A binder at this site has to cover exposed hydrophobic side chains on a set of strands and an adjoining loop, while accommodating the charged and polar groups among them. The target is a surface-adhesin protein E-like domain-containing protein from Pseudomonadota, and the binder is a nanobody. Every structure and outcome here comes from computation, not from experiment.

Target sequence: MHKIFYLSVFFFLFPSHVFSEWNVIAENEEAKIFVDPGSIRKVDKGVKSIWALKNFKKDNRKINSRQFKLEFDCENDEFRRMIRVSFSGHFSSGLPIKDYFKPEDWRSIDDDELFKALFQKTCKKIN

Starting nanobody: QVQLQESGGGLVQPGGSLRLSCIASGRTSSIFYMGWFRQVPGKERTFVSGILLEFGLTYYVNSVKGRFTISRDRAKNTVYLQMNSLKPEDTAVYYCAAVTDTDYSEYWGQGTQVTVSS

Here is the predicted structure of the unmutated complex.
Amino acid sequence: MHKIFYLSVFFFLFPSHVFSEWNVIAENEEAKIFVDPGSIRKVDKGVKSIWALKNFKKDNRKINSRQFKLEFDCENDEFRRMIRVSFSGHFSSGLPIKDYFKPEDWRSIDDDELFKALFQKTCKKIN
Amino acid sequence: QVQLQESGGGLVQPGGSLRLSCIASGRTSSIFYMGWFRQVPGKERTFVSGILLEFGLTYYVNSVKGRFTISRDRAKNTVYLQMNSLKPEDTAVYYCAAVTDTDYSEYWGQGTQVTVSS
Repeated sequence: MHKIFYLSVFFFLFPSHVFSEWNVIAENEEAKIFVDPGSIRKVDKGVKSIWALKNFKKDNRKINSRQFKLEFDCENDEFRRMIRVSFSGHFSSGLPIKDYFKPEDWRSIDDDELFKALFQKTCKKIN
Repeated sequence: QVQLQESGGGLVQPGGSLRLSCIASGRTSSIFYMGWFRQVPGKERTFVSGILLEFGLTYYVNSVKGRFTISRDRAKNTVYLQMNSLKPEDTAVYYCAAVTDTDYSEYWGQGTQVTVSS
């Protein structure tokens, strides 16, 4: 009499993210804003952070893209930039360029229409 | 002062794989960016891949996406470039670069040759 051992197949129900996936969230005449949704973190009560890429449309700039670590106060509708990294190439290609930057104070999301769109996604205000 | 040492280059057939390593030594505590660049004789050094070390954010030139993977070992101050599905046009000297957050000083390794011969 042969006993058959159970084979458990662990089925991962969630699709894998495509991590080359910087999604366009907003744009204006000068730049597109891309986000990394996988970078969203809770950093304090009602405060979330996210990484965003600002990719300039015009060529032949000294700085052709910037990455920002943003914090959003989802309760007070405010944002601040905590980290800025500037790149010589588009899509953060090339070397970082010297860019004096200090963490900002909180500002209203109404002060920046591009980051307002990112706020709505990060804080889930669309629902 | 930072020193960078690449390794892992060599001769490989098309479709093969190599893993490059870049070890940083010296005053490494302010390094915030490391990246891989490549150079074909007579041409400018061009970007391949980069990583923001603290956050693990990675970037790739389009021609290597899906084939090359940059990664890091924080404990060893080492960055890797896993190169899969190699093509003859990947033949170059590969250079490691690092940038410090205190003064944005650039540091470069001496390079490692990668040759993909058909």

Numbering runs sequentially along each chain, without an antibody scheme. Initially, the nanobody's CDR2 lies against the strands, while CDR1, CDR3 and several framework aromatics surround the target's Ser93 to Lys98 loop.

The first design, Phe32His/Tyr104Trp, changes CDR1 Phe32, which rests on target Pro96, and CDR3 Tyr104, which lies along target Pro96, Ile97 and Lys98. It ranks lower than the start. His32 hydrogen-bonds to target Asp99 and meets Phe101, while Trp104 keeps the tyrosine's partners and adds Asp99. Losing the phenyl ring on the proline may be the cost.

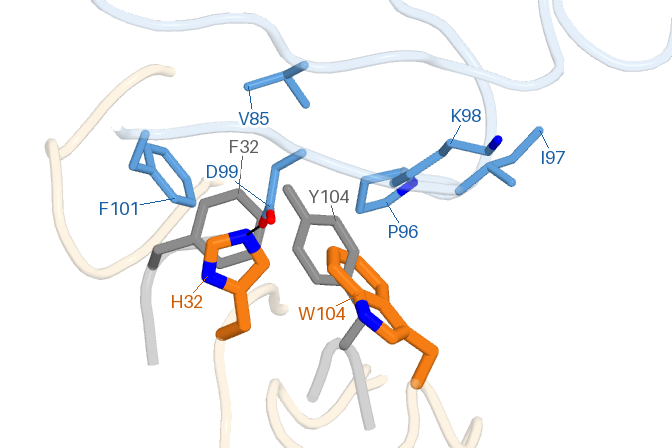
Phe32His/Tyr104Trp near target Pro96 to Asp99 and Phe101, with old side chains gray, new ones orange and target residues blue. The close-ups each come from a single predicted structure, whose polar contacts are dashed; only those that persist from model to model count as bonds in the text.

Leu57Met/Tyr104Asn replaces the same tyrosine and the CDR2 leucine that touches target Trp51. Predicted affinity is essentially unchanged, so the start is kept. In a shifted pose, Met57 still meets Trp51, and Asn104 contacts target Ile97 and hydrogen-bonds to the Lys98 backbone, perhaps offsetting the lost ring.

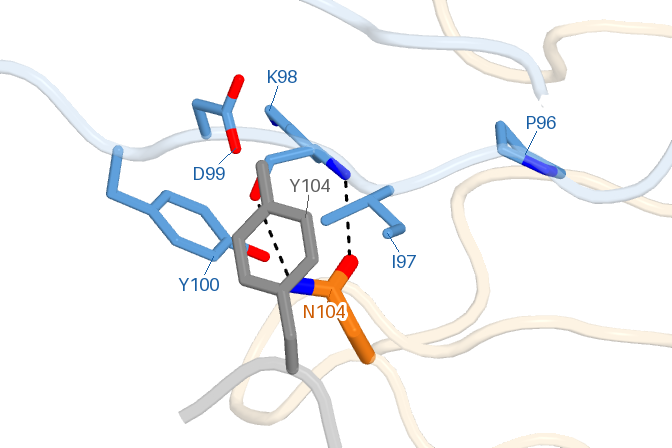
Tyr104Asn beside target Pro96, Ile97 and Lys98.

Tyr33Lys/Phe55Leu alters CDR1 Tyr33, which covers target Leu95 and Pro96 and hydrogen-bonds to the Gly94 backbone, and CDR2 Phe55, which sits against target Trp51 and Ile83. Computed binding drops sharply. The nanobody cannot be placed reliably, so any reason is tentative, but a charged lysine seems poor cover for leucine and proline.

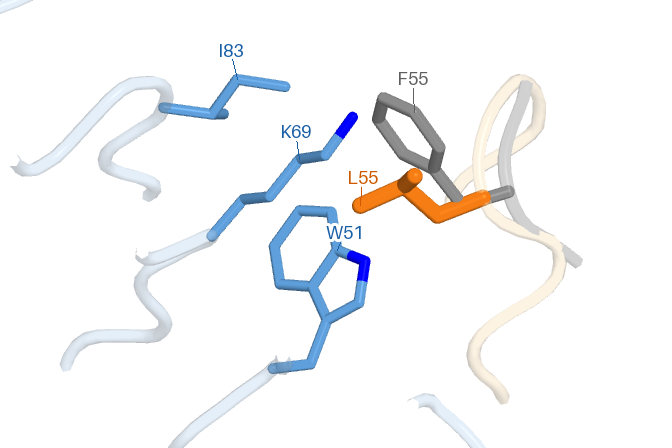
Phe55Leu, overlaid on the earlier pose, near target Trp51, Lys69 and Ile83.

Phe55Asp alone exchanges that ring on target Trp51 and Ile83 for a carboxylate. The design ranks higher and becomes the running best. Asp55 still touches Trp51 and forms a salt bridge with target Lys69, probably supplying a charge partner that phenylalanine could not. Binder Val99 also gains contact with target Leu95.

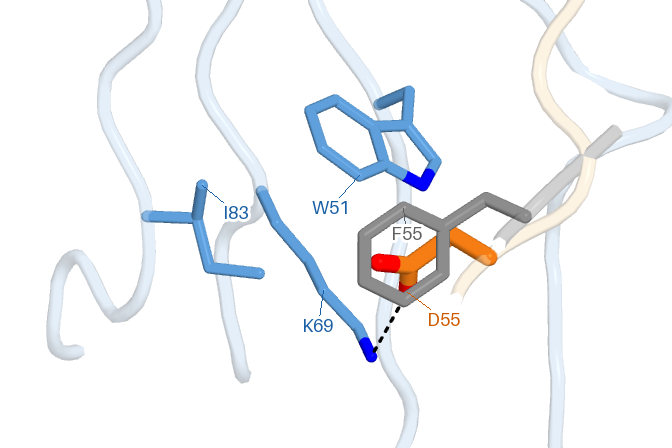
Phe55Asp among target Trp51, Lys69 and Ile83.

With Asp55 in place, Phe32Val/Tyr59Phe shrinks the side chain on target Pro96 and takes the hydroxyl from CDR2 Tyr59, which lies against target Gln67, Phe87 and Ser92. The calculation strongly disfavors it. The nanobody shifts, its Val32 and Tyr104 both lack contact with Pro96, and Phe59 loses Phe87. Uncovering the proline is a plausible cause, though neither mutation is isolated.

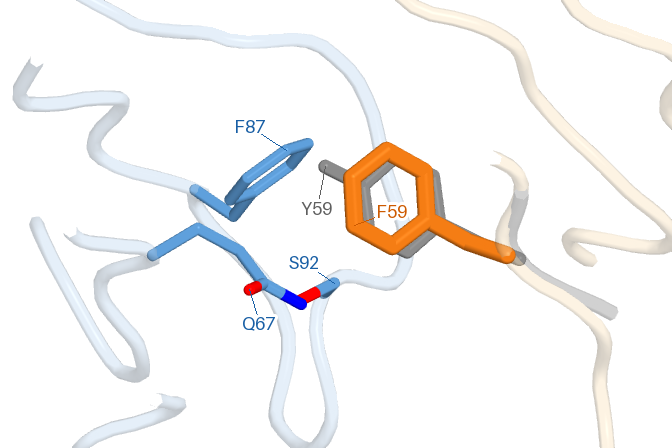
Tyr59Phe with target Gln67, Phe87 and Ser92.

Phe32Tyr/Glu106Thr adds a hydroxyl to the ring on target Pro96 and shortens the CDR3 glutamate lying against target Leu95. Predicted affinity is lower. Both new residues keep those partners, but binder Tyr33 and Val99 lose Leu95, and Tyr104 loses Pro96, suggesting a looser grip on the loop.

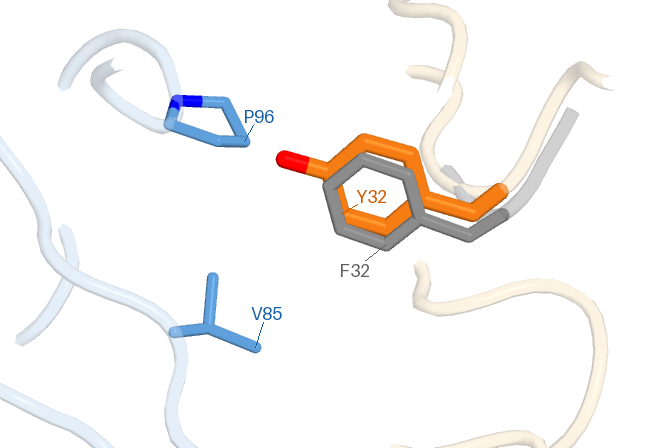
Phe32Tyr near target Val85 and Pro96.

Leu57Arg/Tyr104Trp changes the leucine on target Trp51 and the tyrosine along target Pro96 to Lys98. Computed binding goes up, and both mutations are carried forward. Arg57 lies against target Trp22 and Trp51, forms a salt bridge with Asp36 and hydrogen-bonds to Gln67. Trp104 preserves the loop contacts, although binder Tyr33 loses its backbone hydrogen bond. Arginine seems well suited here, offering a long stem to the aromatic surface and a charged tip to the polar groups, but the tryptophan may share the credit.

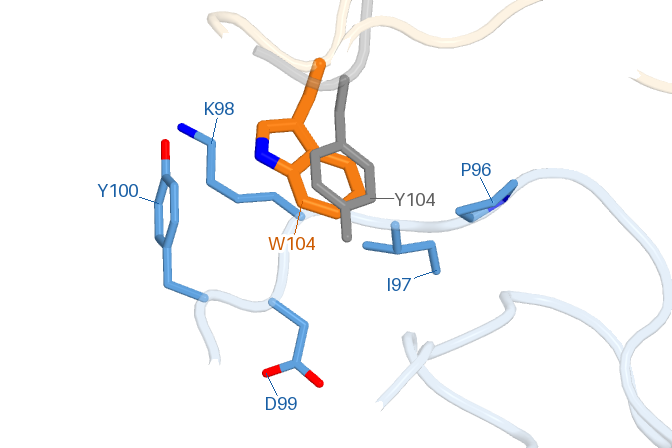
Tyr104Trp alongside target Pro96 to Tyr100.

Tyr59Phe/Thr100Asp alters the tyrosine now touching target Phe87 and Ser92, plus a CDR3 threonine with no persistent partner. The pair is expected to enhance affinity and joins the running best. Phe59 contacts target Gln67 as well as Phe87 and Ser92, while Asp100 also finds no lasting contact. So small a difference does not clearly explain the gain.

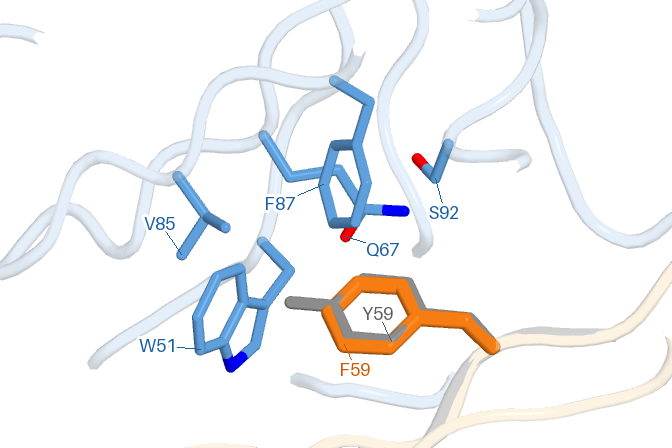
Tyr59Phe amid target Gln67, Val85, Phe87 and Ser92.

Tyr33Met/Phe59Leu removes two rings, one over target Leu95 and Pro96, the other against target Gln67, Phe87 and Ser92. This design ranks far lower. Met33 loses Leu95 and Leu59 loses Gln67, probably because neither spans as much surface as a flat aromatic ring.

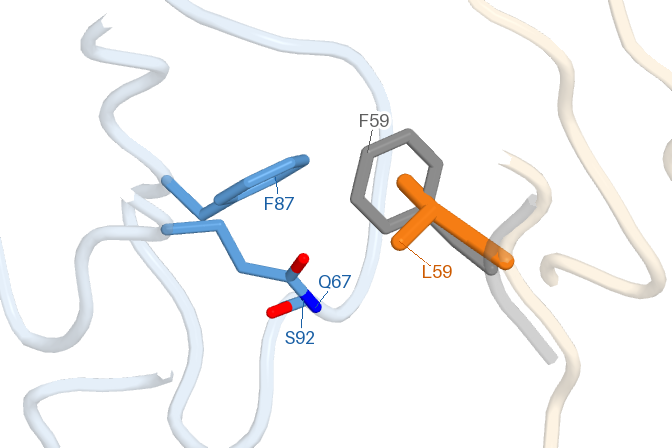
Phe59Leu beside target Gln67, Phe87 and Ser92.

Arg57Phe/Val99Thr replaces the arginine engaging target Asp36, Trp51 and Gln67, and the CDR3 valine on target Leu95. Computed binding goes down. Phe57 retains only Trp51, and Thr99 merely grazes Leu95 and Pro96. Both the missing polar bonds and the weaker hydrophobic contact could contribute.

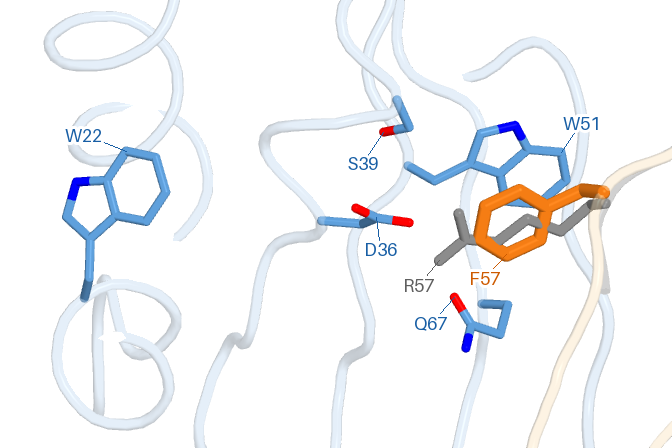
Arg57Phe near target Trp22, Asp36, Trp51 and Gln67.

Val99Ala trims only the valine on target Leu95. It is disfavored by the calculation. Ala99 scarcely reaches the loop, and binder Trp104 loses target Pro96. Binder Ala97 picks up Leu95, but that apparently cannot replace the valine's branched bulk.

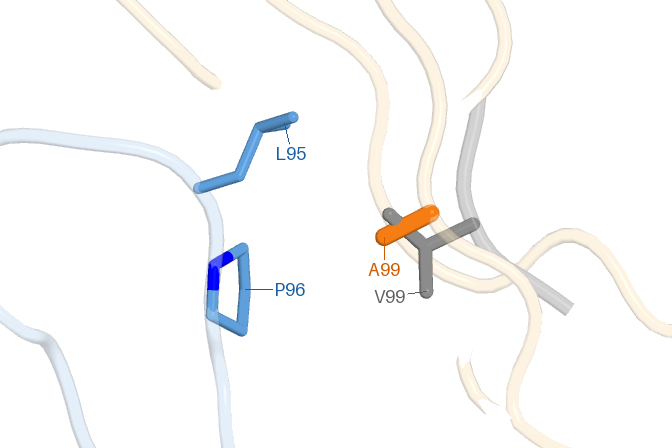
Val99Ala next to target Leu95 and Pro96.

Arg57Leu restores the original leucine where arginine meets target Asp36, Trp51 and Gln67. Predicted affinity is much lower. Leu57 touches Trp51 and Gln67 but can form neither the salt bridge nor the hydrogen bond. This single mutation shows that Arg57 matters in this background, most likely through those polar interactions.

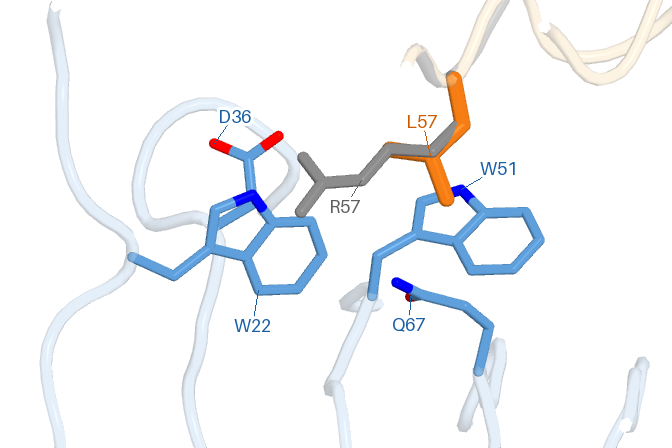
Arg57Leu near target Asp36, Trp51 and Gln67, with the old binder overlaid on the new pose.

Phe59Leu/Ala97Leu swaps the ring on target Gln67, Phe87 and Ser92 and enlarges a CDR3 alanine that just brushes target Leu95. Computed binding falls steeply. Leu59 keeps the ring's partners and Leu97 reaches Leu95, but the pose moves: binder Tyr33 and Val99 lose Leu95, and framework Phe47 loses target Gly94. The added bulk may push its neighbors off the loop, though Leu59 is also suspect.

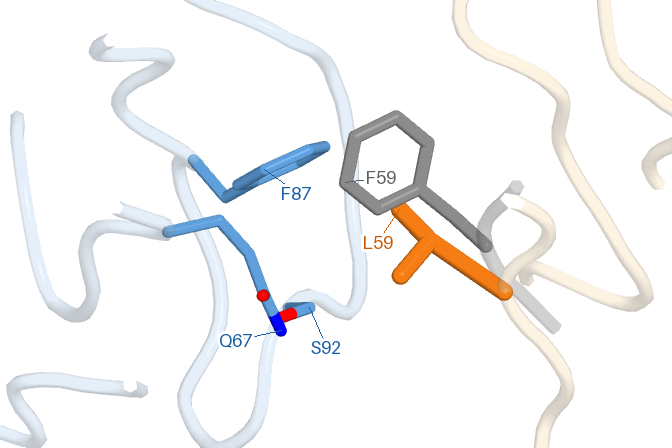
Phe59Leu against target Gln67, Phe87 and Ser92.

Tyr33Ile/Leu52Ile changes the tyrosine on target Leu95 and Pro96 and the CDR2 leucine on target Trp51 and Val85. The pair is expected to reduce affinity greatly. Ile33 trades Leu95 for Val85, Ile52 keeps only Trp51, and binder Phe32 leaves Pro96. Both replacements are hydrophobic, so shape is the likelier problem.

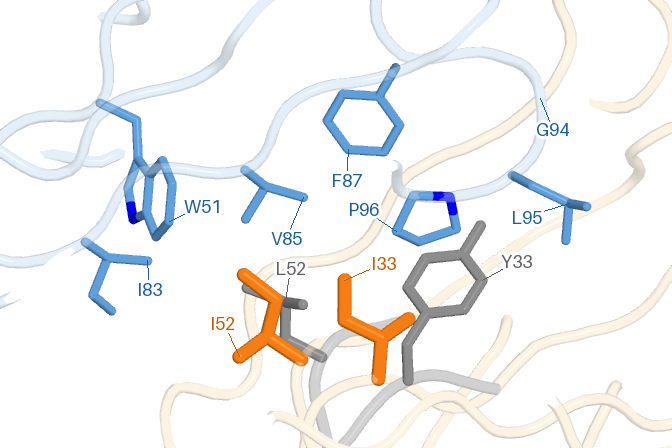
Tyr33Ile/Leu52Ile with target Trp51, Val85, Leu95 and Pro96.

Arg57Leu/Trp104Asp replaces the arginine paired with target Asp36 and the indole along target Pro96 to Lys98. It ranks far below the running best. Leu57 touches only target Trp22 and Trp51, and Asp104 makes no stable contact, so lost loop packing probably compounds the missing salt bridge.

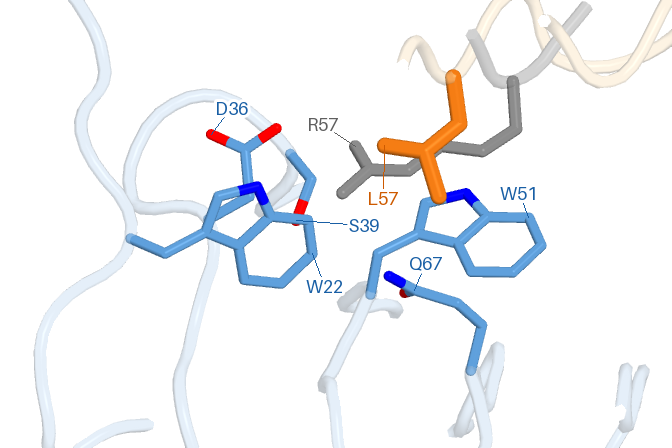
Arg57Leu among target Trp22, Asp36, Trp51 and Gln67.

Leu52Asp/Arg57Asn puts a charge where leucine covers target Trp51 and Val85, and shortens the residue reaching target Asp36 and Gln67. The calculation heavily disfavors it and yields no dependable pose. Presumably aspartate is costly to bury on that nonpolar patch, and asparagine cannot replace arginine's reach or charge.

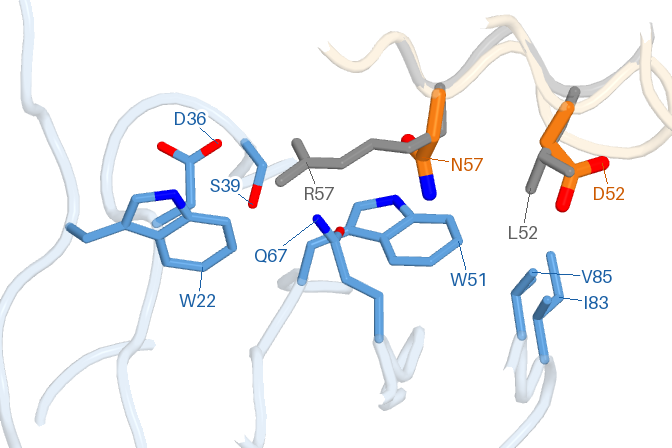
Leu52Asp/Arg57Asn, overlaid on the earlier pose, near target Asp36, Trp51, Gln67 and Val85.

The best design overall is Phe55Asp/Leu57Arg/Tyr59Phe/Thr100Asp/Tyr104Trp. It ranks far above the start, and its interface is predicted with confidence.

Final nanobody: QVQLQESGGGLVQPGGSLRLSCIASGRTSSIFYMGWFRQVPGKERTFVSGILLEDGRTFYVNSVKGRFTISRDRAKNTVYLQMNSLKPEDTAVYYCAAVDDTDWSEYWGQGTQVTVSS

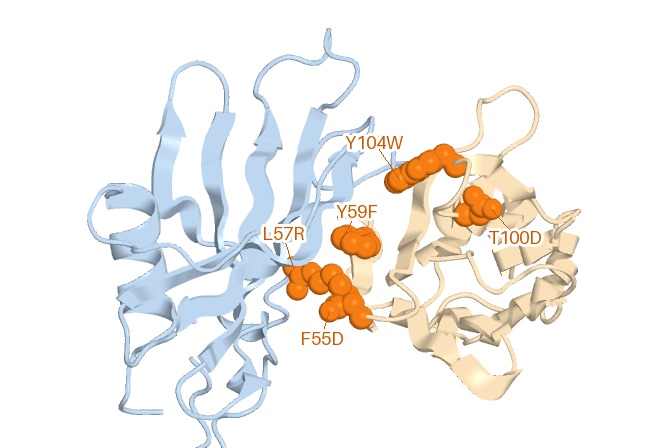
The whole final complex, with the target pale blue, the binder pale orange and side chains that differ from the start as orange spheres.

Against the target's strands, the predictions favor complementary charges in CDR2: Asp55 for target Lys69, and Arg57 lying across target Trp51 to reach Asp36 and Gln67. Beside them, they favor keeping Leu52 on target Trp51 and Val85, and an aromatic ring at binder position 59 against target Phe87.

Around the target's Leu95 and Pro96, they favor close hydrophobic cover from binder Phe32, Tyr33 and Val99, with the unvaried framework residues Phe37, Phe47 and Trp108 also lining the loop. Position 104 appears more tolerant, provided it stays in contact, as tryptophan does. Only positions 55, 57 and 99 are tested singly, so the other preferences are less certain. The changes to avoid, by these predictions, are removing Arg57, shrinking Val99, giving up the rings at 32, 33 or 59, and probably adding charge at 33 or 52 or bulk at 97.